# Nanobody variants against a CRM domain-containing protein

The target is a CRM domain-containing protein from Verrucomicrobiota, possibly a single domain of it.

Target sequence: MDEPKPLTGAEKKELRGIAQRLKPHVHIGKQGLSETVLAEIEMALTKNGLIKIRFDADRTWIKQYAAEIAQKTQSEHVGGVGKVGIFFRDMPEED

Starting nanobody: QVQLVESGGGLVQAGGSLRLSCAASGSTSSISLEGWYRQAPGKQRELVAAIFRRVPWMYGDFVKGRFTISRGNAKNTVYLQMNSLSVEDTAVYYCAANTEDAPGGEFNYWGQGTQVTVSS

Computed backbone of the complex, before any changes:
């Protein structure tokens, strides 16, 4: 299987524009990135590929959560405004 | 430059299915966004489905789960699987693409269209 092609800057800009029309798929509250929340994020990425996550946390924590989400789900953090993060993971090739 | 060629349109009875194909050629590595639009006589062109890489991210409200956009393994072909067709789906269907070179993020390449006619 080929490695996923990294998103270009232009592609990230396009995805941010697309995501403005989306409602949040996952909400992260006081519990943070629990195992249960990470499973919910994984399911959302598997189903949608492009997801919006709303954080109930300070900006410093949001930055840390976004990095951890991207690492653990093998997705790209493509941006966000305020307490929202946008994540993308391409669909697998069909066999 | 990018060329888009639609195929798979035709006449089908209500309740039937069709699969439209959009083959892209030319500078296809710069394509970032693709979609299907349709236009019936006297109506405005409307979005049917849109895909980014292999990720469908929008369907028109009228689709109601009946259509599926997907990208083939060759990456230069995008499909629209249309099921449970009704007379209201009769239209010319257009493939559209946007490239990284295009300003403004609007679709700047369009195919010639393929006619879909659904008979009752």
């Amino acid at each position: 299987m080929d490695e996923p092609k990294p998103l270009t800057g232009a592609e990230k800009k396009e995805l941010r524009g697309i995501a403005q029309r989306l409602k949040p798929h996952v909400h992260i509250g006081k519990q943070g990135l629990s195992e249960t929340v990470l499973a919910e994020i994984e399911m959302a990425l598997t189903k949608n590929g492009l997801i919006k996550i709303r954080f109930d946390a300070d900006r410093t924590w949001i930055k840390q959560y976004a990095a951890e989400i991207a690492q653990k789900t093998q997705s790209e953090h493509v941006g966000g405004v305020g307490k929202v993060g946008i994540f993308f993971r391409d669909m697998p090739e069909e066999d | 430059q990018v060329q888009l060629v639609e195929s798979g349109g035709g006449l089908v009875q209500a309740g039937g299915s069709l699969r439209l194909s959009c083959a892209a050629s030319g500078s296809t590595s710069s394509i970032s966004l693709e979609g299907w639009y349709r236009q019936a006589p006297g109506k405005q062109r409307e979005l049917v489905a849109a895909i980014f890489r292999r990720v469908p991210w929008m369907y028109g409200d009228f689709v109601k789960g009946r259509f599926t956009i997907s990208r083939g393994n060759a990456k230069n072909t995008v499909y629209l699987q249309m099921n449970s067709l009704s007379v209201e789906d009769t239209a010319v269907y257009y493939c559209a693409a946007n490239t990284e070179d295009a300003p403004g993020g609007e679709f700047n390449y369009w195919g010639q269209g393929t006619q879909v006619t659904v008979s009752s």

The target site combines a helix carrying Ala10, Glu11, Glu14, Leu15, Ile18 and Arg21, the strand residues Leu50 and Phe88, and nearby loops, including an acidic tail from Asp90 onward. The starting nanobody meets it mainly through CDR2. Numbering is sequential along each chain and follows no antibody scheme.

All structures and binding outcomes here are computed predictions, not measurements.

## Variant 1

The edits are R54L in CDR2 and G105P in CDR3. Binder Arg54 forms salt bridges with target Asp90 and Glu93, while Gly105 has no steady partner. Predicted binding goes down. No reliable pose emerges, so lost charge pairing and a stiffened loop both remain possible causes.

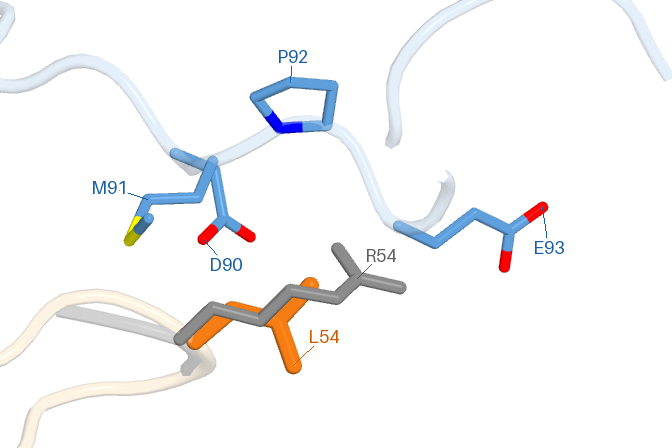
R54L beside target Asp90 and Glu93, with the old side chain gray, the new one orange and target residues blue. Each close-up shows one of several predicted models, with close polar atoms joined by dashes; the description keeps to bonds found in a majority of the models.

## Variant 2

S29A changes a CDR1 serine with no stable contact, and E100D shortens a CDR3 glutamate resting on target Ala10. Predicted affinity is essentially unaltered. Binder Asp100 only grazes that alanine, suggesting the contact matters little. Neither edit is kept.

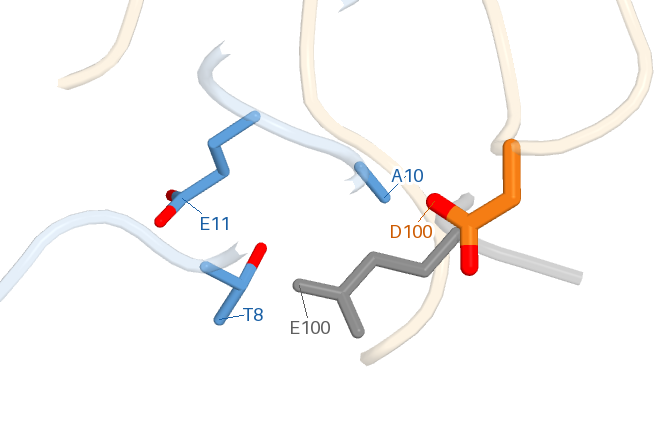
E100D near target Thr8, Ala10 and Glu11.

## Variant 3

E34M changes a CDR1 residue without a steady partner, and W57V replaces a CDR2 tryptophan lying against target Ile18. The computed outcome is an improvement, making this the running best.

Binder Val57 packs against target Leu50 and Phe88, and its backbone hydrogen-bonds to Asn48. The pose shifts, pairing binder Arg53 with target Asp90, while binder Arg54 lets go of that aspartate. The smaller valine may let CDR2 settle against the strands, though binder Met34, still out of contact, could help indirectly.

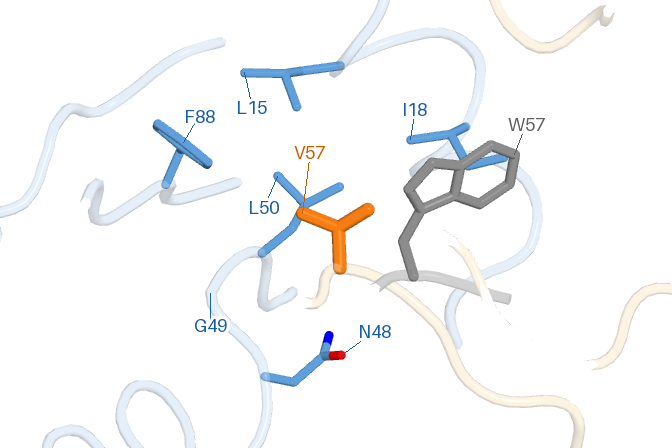
W57V among target Ile18, Asn48, Leu50 and Phe88.

## Variant 4

The edits are R53Q, V57A and G105Y. Binder Arg53 pairs with target Glu11 and Asp90, binder Val57 covers the strands, and the binder's Gly105 backbone bonds to target Arg21. The modelled interaction is greatly weakened. Without a dependable pose, the loss cannot be traced to any one edit.

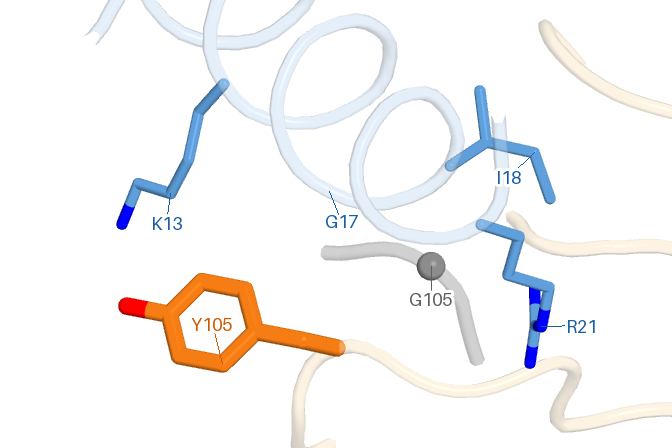
G105Y overlaid on the running best's pose, near target Lys13, Gly17, Ile18 and Arg21.

## Variant 5

R53G removes a side chain that also hydrogen-bonds to the target backbone at Lys5 and Pro6. N98S shortens a CDR3 residue bonded to target Glu14. Predicted binding drops. Binder Gly53 holds no steady contact and Ser98 only brushes the glutamate, so the loss of polar anchors is the likely cause.

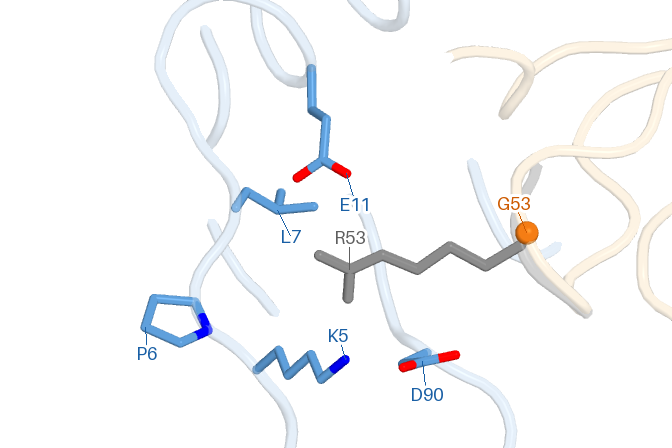
R53G near target Lys5, Pro6, Glu11 and Asp90.

## Variant 6

The edits are R54G, V57K and G104S. In the running best, Arg54 pairs with target Glu94, Val57 sits on target Leu50 and Phe88, and Gly104 skims the helix. Predicted affinity is severely compromised. The model finds no convincing pose, but a lysine would plausibly suit that hydrophobic patch poorly.

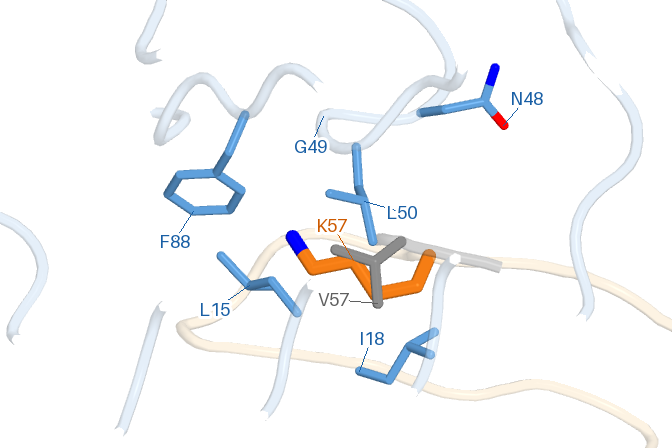
V57K among target Ile18, Leu50 and Phe88.

## Variant 7

R54N replaces the partner of target Glu94, and N98R replaces the asparagine bonded to target Glu14. The computed outcome is a decline. Binder Asn54 bonds to target Asp90 and Met91, and binder Arg98 forms a salt bridge with target Glu14. Lost backbone bonds from binder Val57 and Met58 to target Asn48, plus the lost tail charge pair, may outweigh these gains.

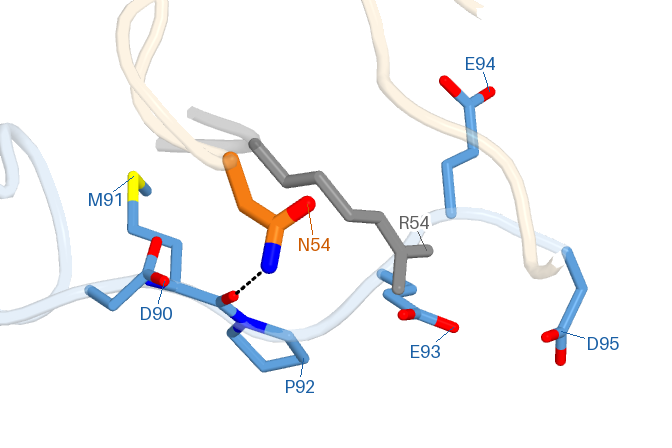
R54N along the target tail from Asp90 to Asp95.

## Variant 8

R53V replaces the arginine bridging target Glu11 and Asp90, and E100Q alters the residue on target Ala10. The modelled interaction is much weaker. No trustworthy pose results, though valine's inability to pair with acids is a likely factor.

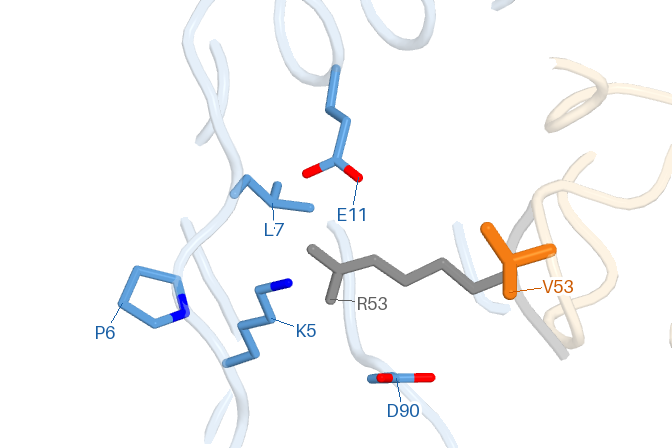
R53V near target Lys5, Glu11 and Asp90.

## Variant 9

The edits are F52I, M58E and N98R. In CDR2, binder Phe52 touches target Leu7, Glu11, Glu14, Leu15 and Phe88, while binder Met58 lies on target Ile18, Arg21 and Leu22. Binder Asn98 bonds to target Glu14. Predicted binding goes up, and all three edits carry forward.

In a shifted pose, binder Ile52 retains target Glu14 and Leu15. Salt bridges join binder Glu58 to target Arg21 and binder Arg98 to target Glu14. Matching the helix's charges probably helps, although N98R also appears in variant 7 and cannot take sole credit.

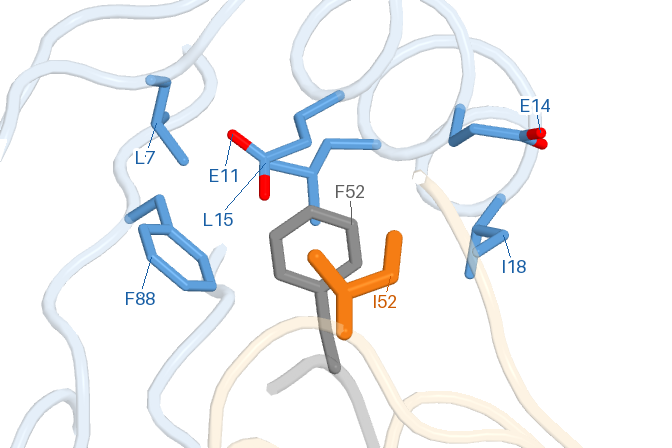
F52I among target Leu7, Glu14, Leu15 and Phe88.

## Variant 10

S32A changes a CDR1 serine that touches target Ala10 and bonds to Glu14. R98E reverses the charge facing that same glutamate. Predicted affinity is heavily compromised. Binder Glu98 sits close to target Glu14, suggesting repulsion. Binder Ala32 loses the hydrogen bond, and Glu58 loses its salt bridge.

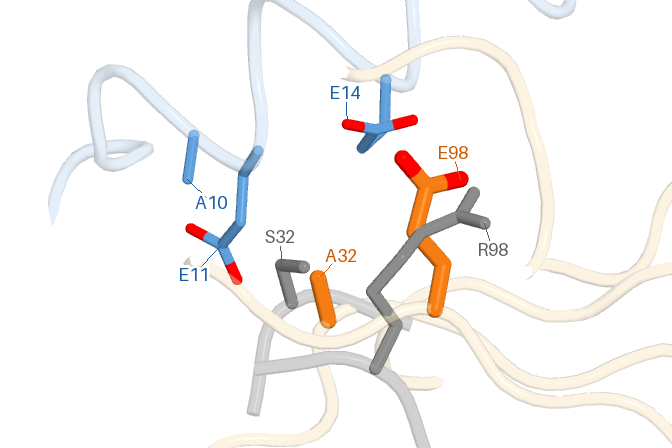
S32A and R98E near target Ala10, Glu11 and Glu14.

## Variant 11

S32V and R98K change the same two partners of target Glu14. The computed outcome is an improvement, giving a new running best. Binder Val32 packs against target Ala10, Glu11 and Glu14, while binder Lys98 keeps the salt bridge and adds packing. A closer fit with the charge pair intact may explain the gain.

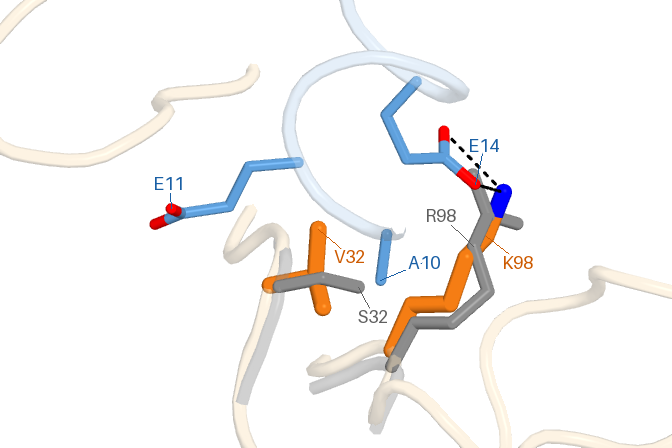
S32V and R98K near target Ala10, Glu11 and Glu14.

## Variant 12

I52L alters the residue on target Leu15, and V55W enlarges a CDR2 valine against target Gly49, Phe88 and Asp90. The modelled interaction is sharply weakened. Binder Trp55 reaches further, to target Thr46 and Lys47, but binder Val57 leaves target Leu50. The bulky ring may disturb its neighbours' fit.

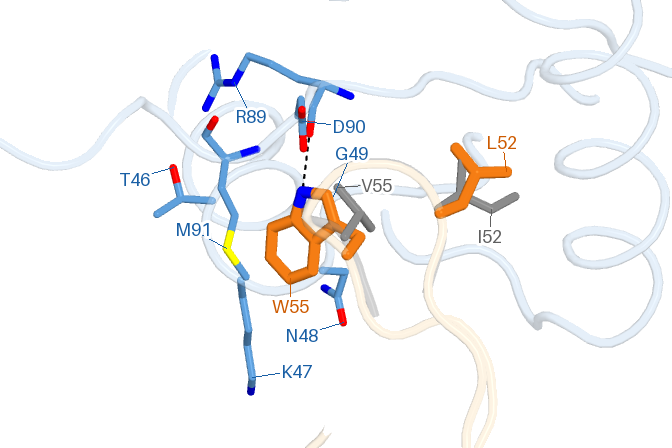
V55W and I52L, with target Thr46 to Gly49 and Arg89 to Met91.

## Variant 13

R53G and R54N replace adjacent arginines, now paired with target Glu11 and Asp90 respectively. Predicted binding falls steeply. Binder Gly53 hardly reaches the target, and Asn54 keeps a backbone bond without the salt bridge. The acidic surface probably needs positive charge here.

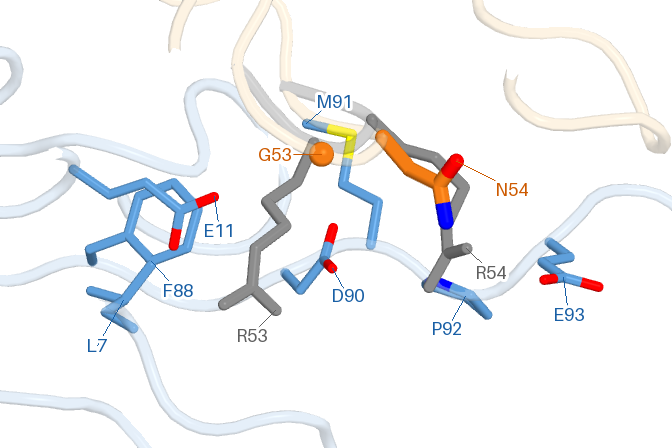
R53G and R54N near target Glu11, Asp90 and Glu93.

## Variant 14

R53K changes the arginine holding target Glu11 and the Lys5 and Pro6 backbone. P56L changes a CDR2 proline that skims target Asn48. Predicted affinity is badly compromised. Binder Lys53 packs against target Leu7, Phe88 and Asp90 without those polar bonds, and binder Leu56 remains peripheral. Charge alone seems insufficient, though losing proline may also cost.

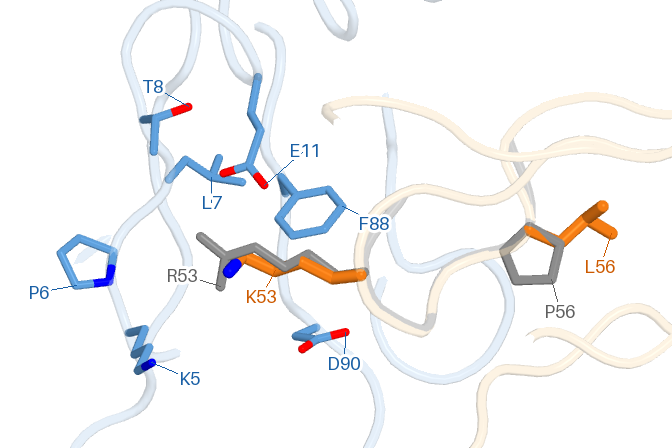
R53K and P56L, with target Lys5, Pro6, Glu11 and Asp90.

## Variant 15

V32H changes the valine on the target helix, while R53Y and R54N replace the partners of target Glu11 and Asp90. The computed outcome is a large decline. Binder His32 keeps the helix contacts and Tyr53 hydrogen-bonds to target Glu11, apparently a poor substitute for the arginines' salt bridges.

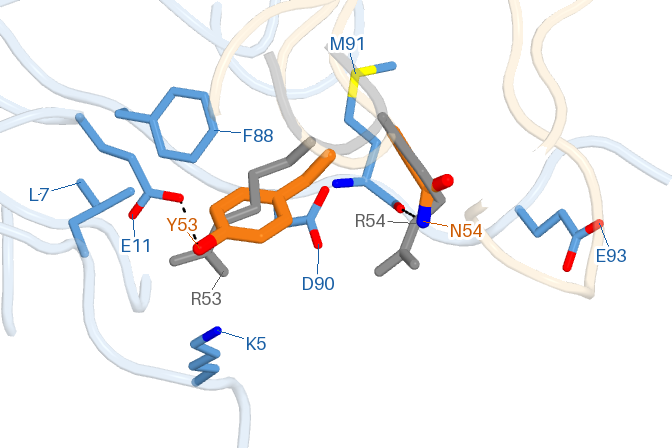
R53Y and R54N near target Glu11, Phe88 and Asp90.

## Variant 16

V32D replaces the valine against target Ala10, Glu11 and Glu14, and E58Q neutralizes the partner of target Arg21. The modelled interaction is far weaker. Binder Asp32 retains only target Ala10, and binder Gln58 rests on target Ile18. An acid near two glutamates and a broken salt bridge could each contribute.

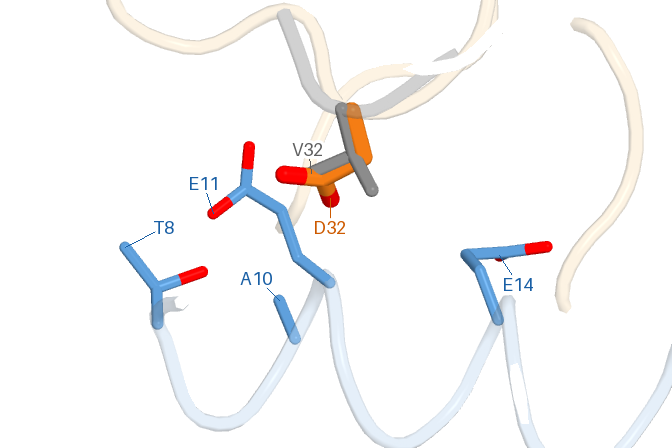
V32D near target Ala10, Glu11 and Glu14.

## Variant 17

V32I and I52F enlarge residues on the target helix, and R54N replaces the arginine paired with target Asp90. Predicted binding stays about level, and the running best stands. Binder Phe52 adds target Leu7, Glu11 and Phe88, while binder Asn54 keeps hydrogen bonds to the tail. Extra packing may offset the missing salt bridge.

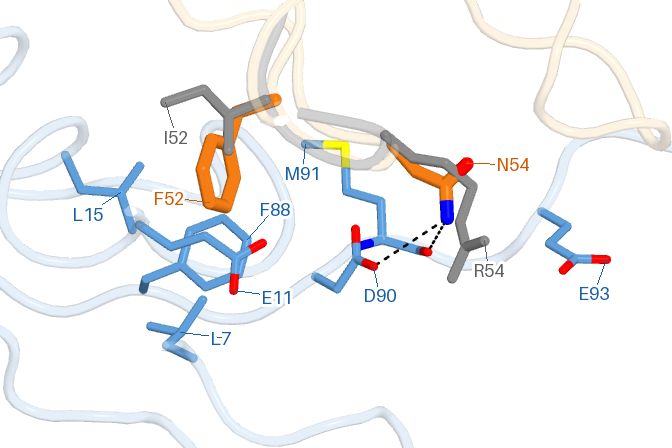
R54N and I52F near target Leu7, Leu15, Phe88 and Asp90.

## Variant 18

V32I enlarges the valine on the helix, and R53G removes the side chain paired with target Glu11. Predicted affinity is strongly compromised. Binder Gly53 scarcely meets target Asp90, and binder Arg54 trades that aspartate's salt bridge for one with target Glu93. Since variant 17 tolerates V32I, R53G is the likelier cause.

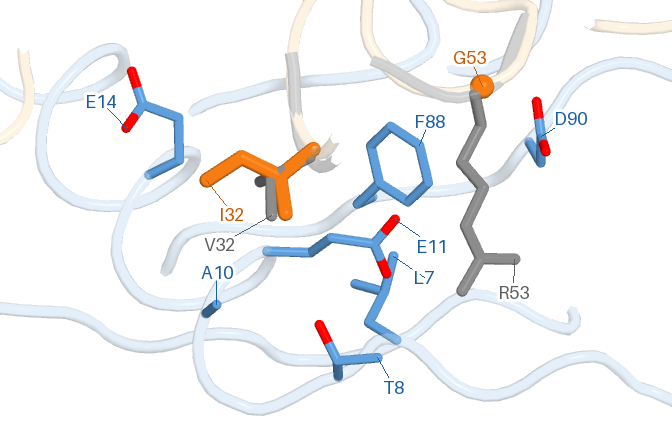
R53G and V32I near target Ala10, Glu11 and Asp90.

## Variant 19

R54K changes the arginine lying along target Asp90 to Glu93, and P56L changes the proline beside target Asn48. The computed outcome is a decline. Binder Lys54 keeps the tail contacts except target Glu93, and binder Leu56 adds none. The contacts do not clearly explain the loss.

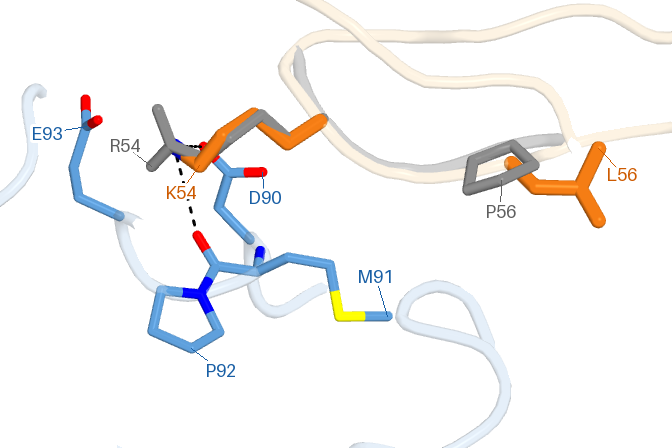
R54K and P56L, with target Asp90 to Glu93.

## The best design

Variant 11 ranks highest, carrying S32V, E34M, F52I, W57V, M58E and N98K relative to the start. Its predicted binding is far better than the start's, and its interface is modelled with confidence.

Final sequence: QVQLVESGGGLVQAGGSLRLSCAASGSTSSIVLMGWYRQAPGKQRELVAAIIRRVPVEYGDFVKGRFTISRGNAKNTVYLQMNSLSVEDTAVYYCAAKTEDAPGGEFNYWGQGTQVTVSS

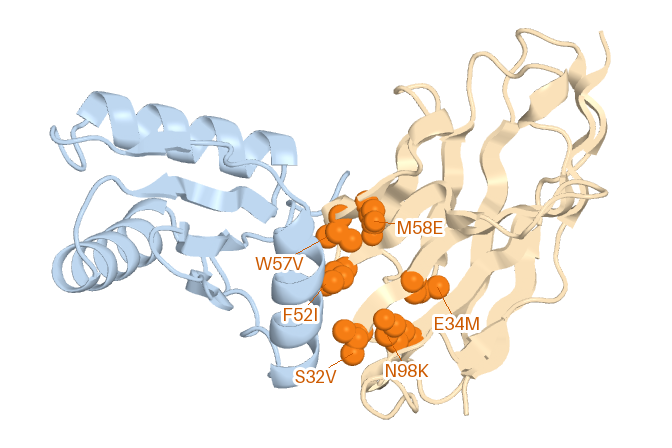
The final complex, with the target pale blue, the binder pale orange and side chains that differ from the start as orange spheres.

## What this target wants

The predictions favor arginine at binder position 53 most consistently, probably because it can both pair with target Glu11 and bond to the nearby backbone. Binder Arg54 suits the acidic tail, although asparagine is tolerated in one combination. Along the helix, they favor a positive residue at binder position 98 for target Glu14, an acid at binder position 58 for target Arg21, and a small hydrophobic side chain at binder position 32.

Compact nonpolar residues fill the middle: binder Val55 and Val57 cover target Phe88, Leu50 and Ile18, and binder position 52 accepts isoleucine or phenylalanine against target Leu15. The predictions disfavor replacing binder Arg53 or Pro56, acids at binder positions 32 and 98, bulk at 55, and bulk or charge at 57. Every variant combines edits, so each of these preferences remains an inference.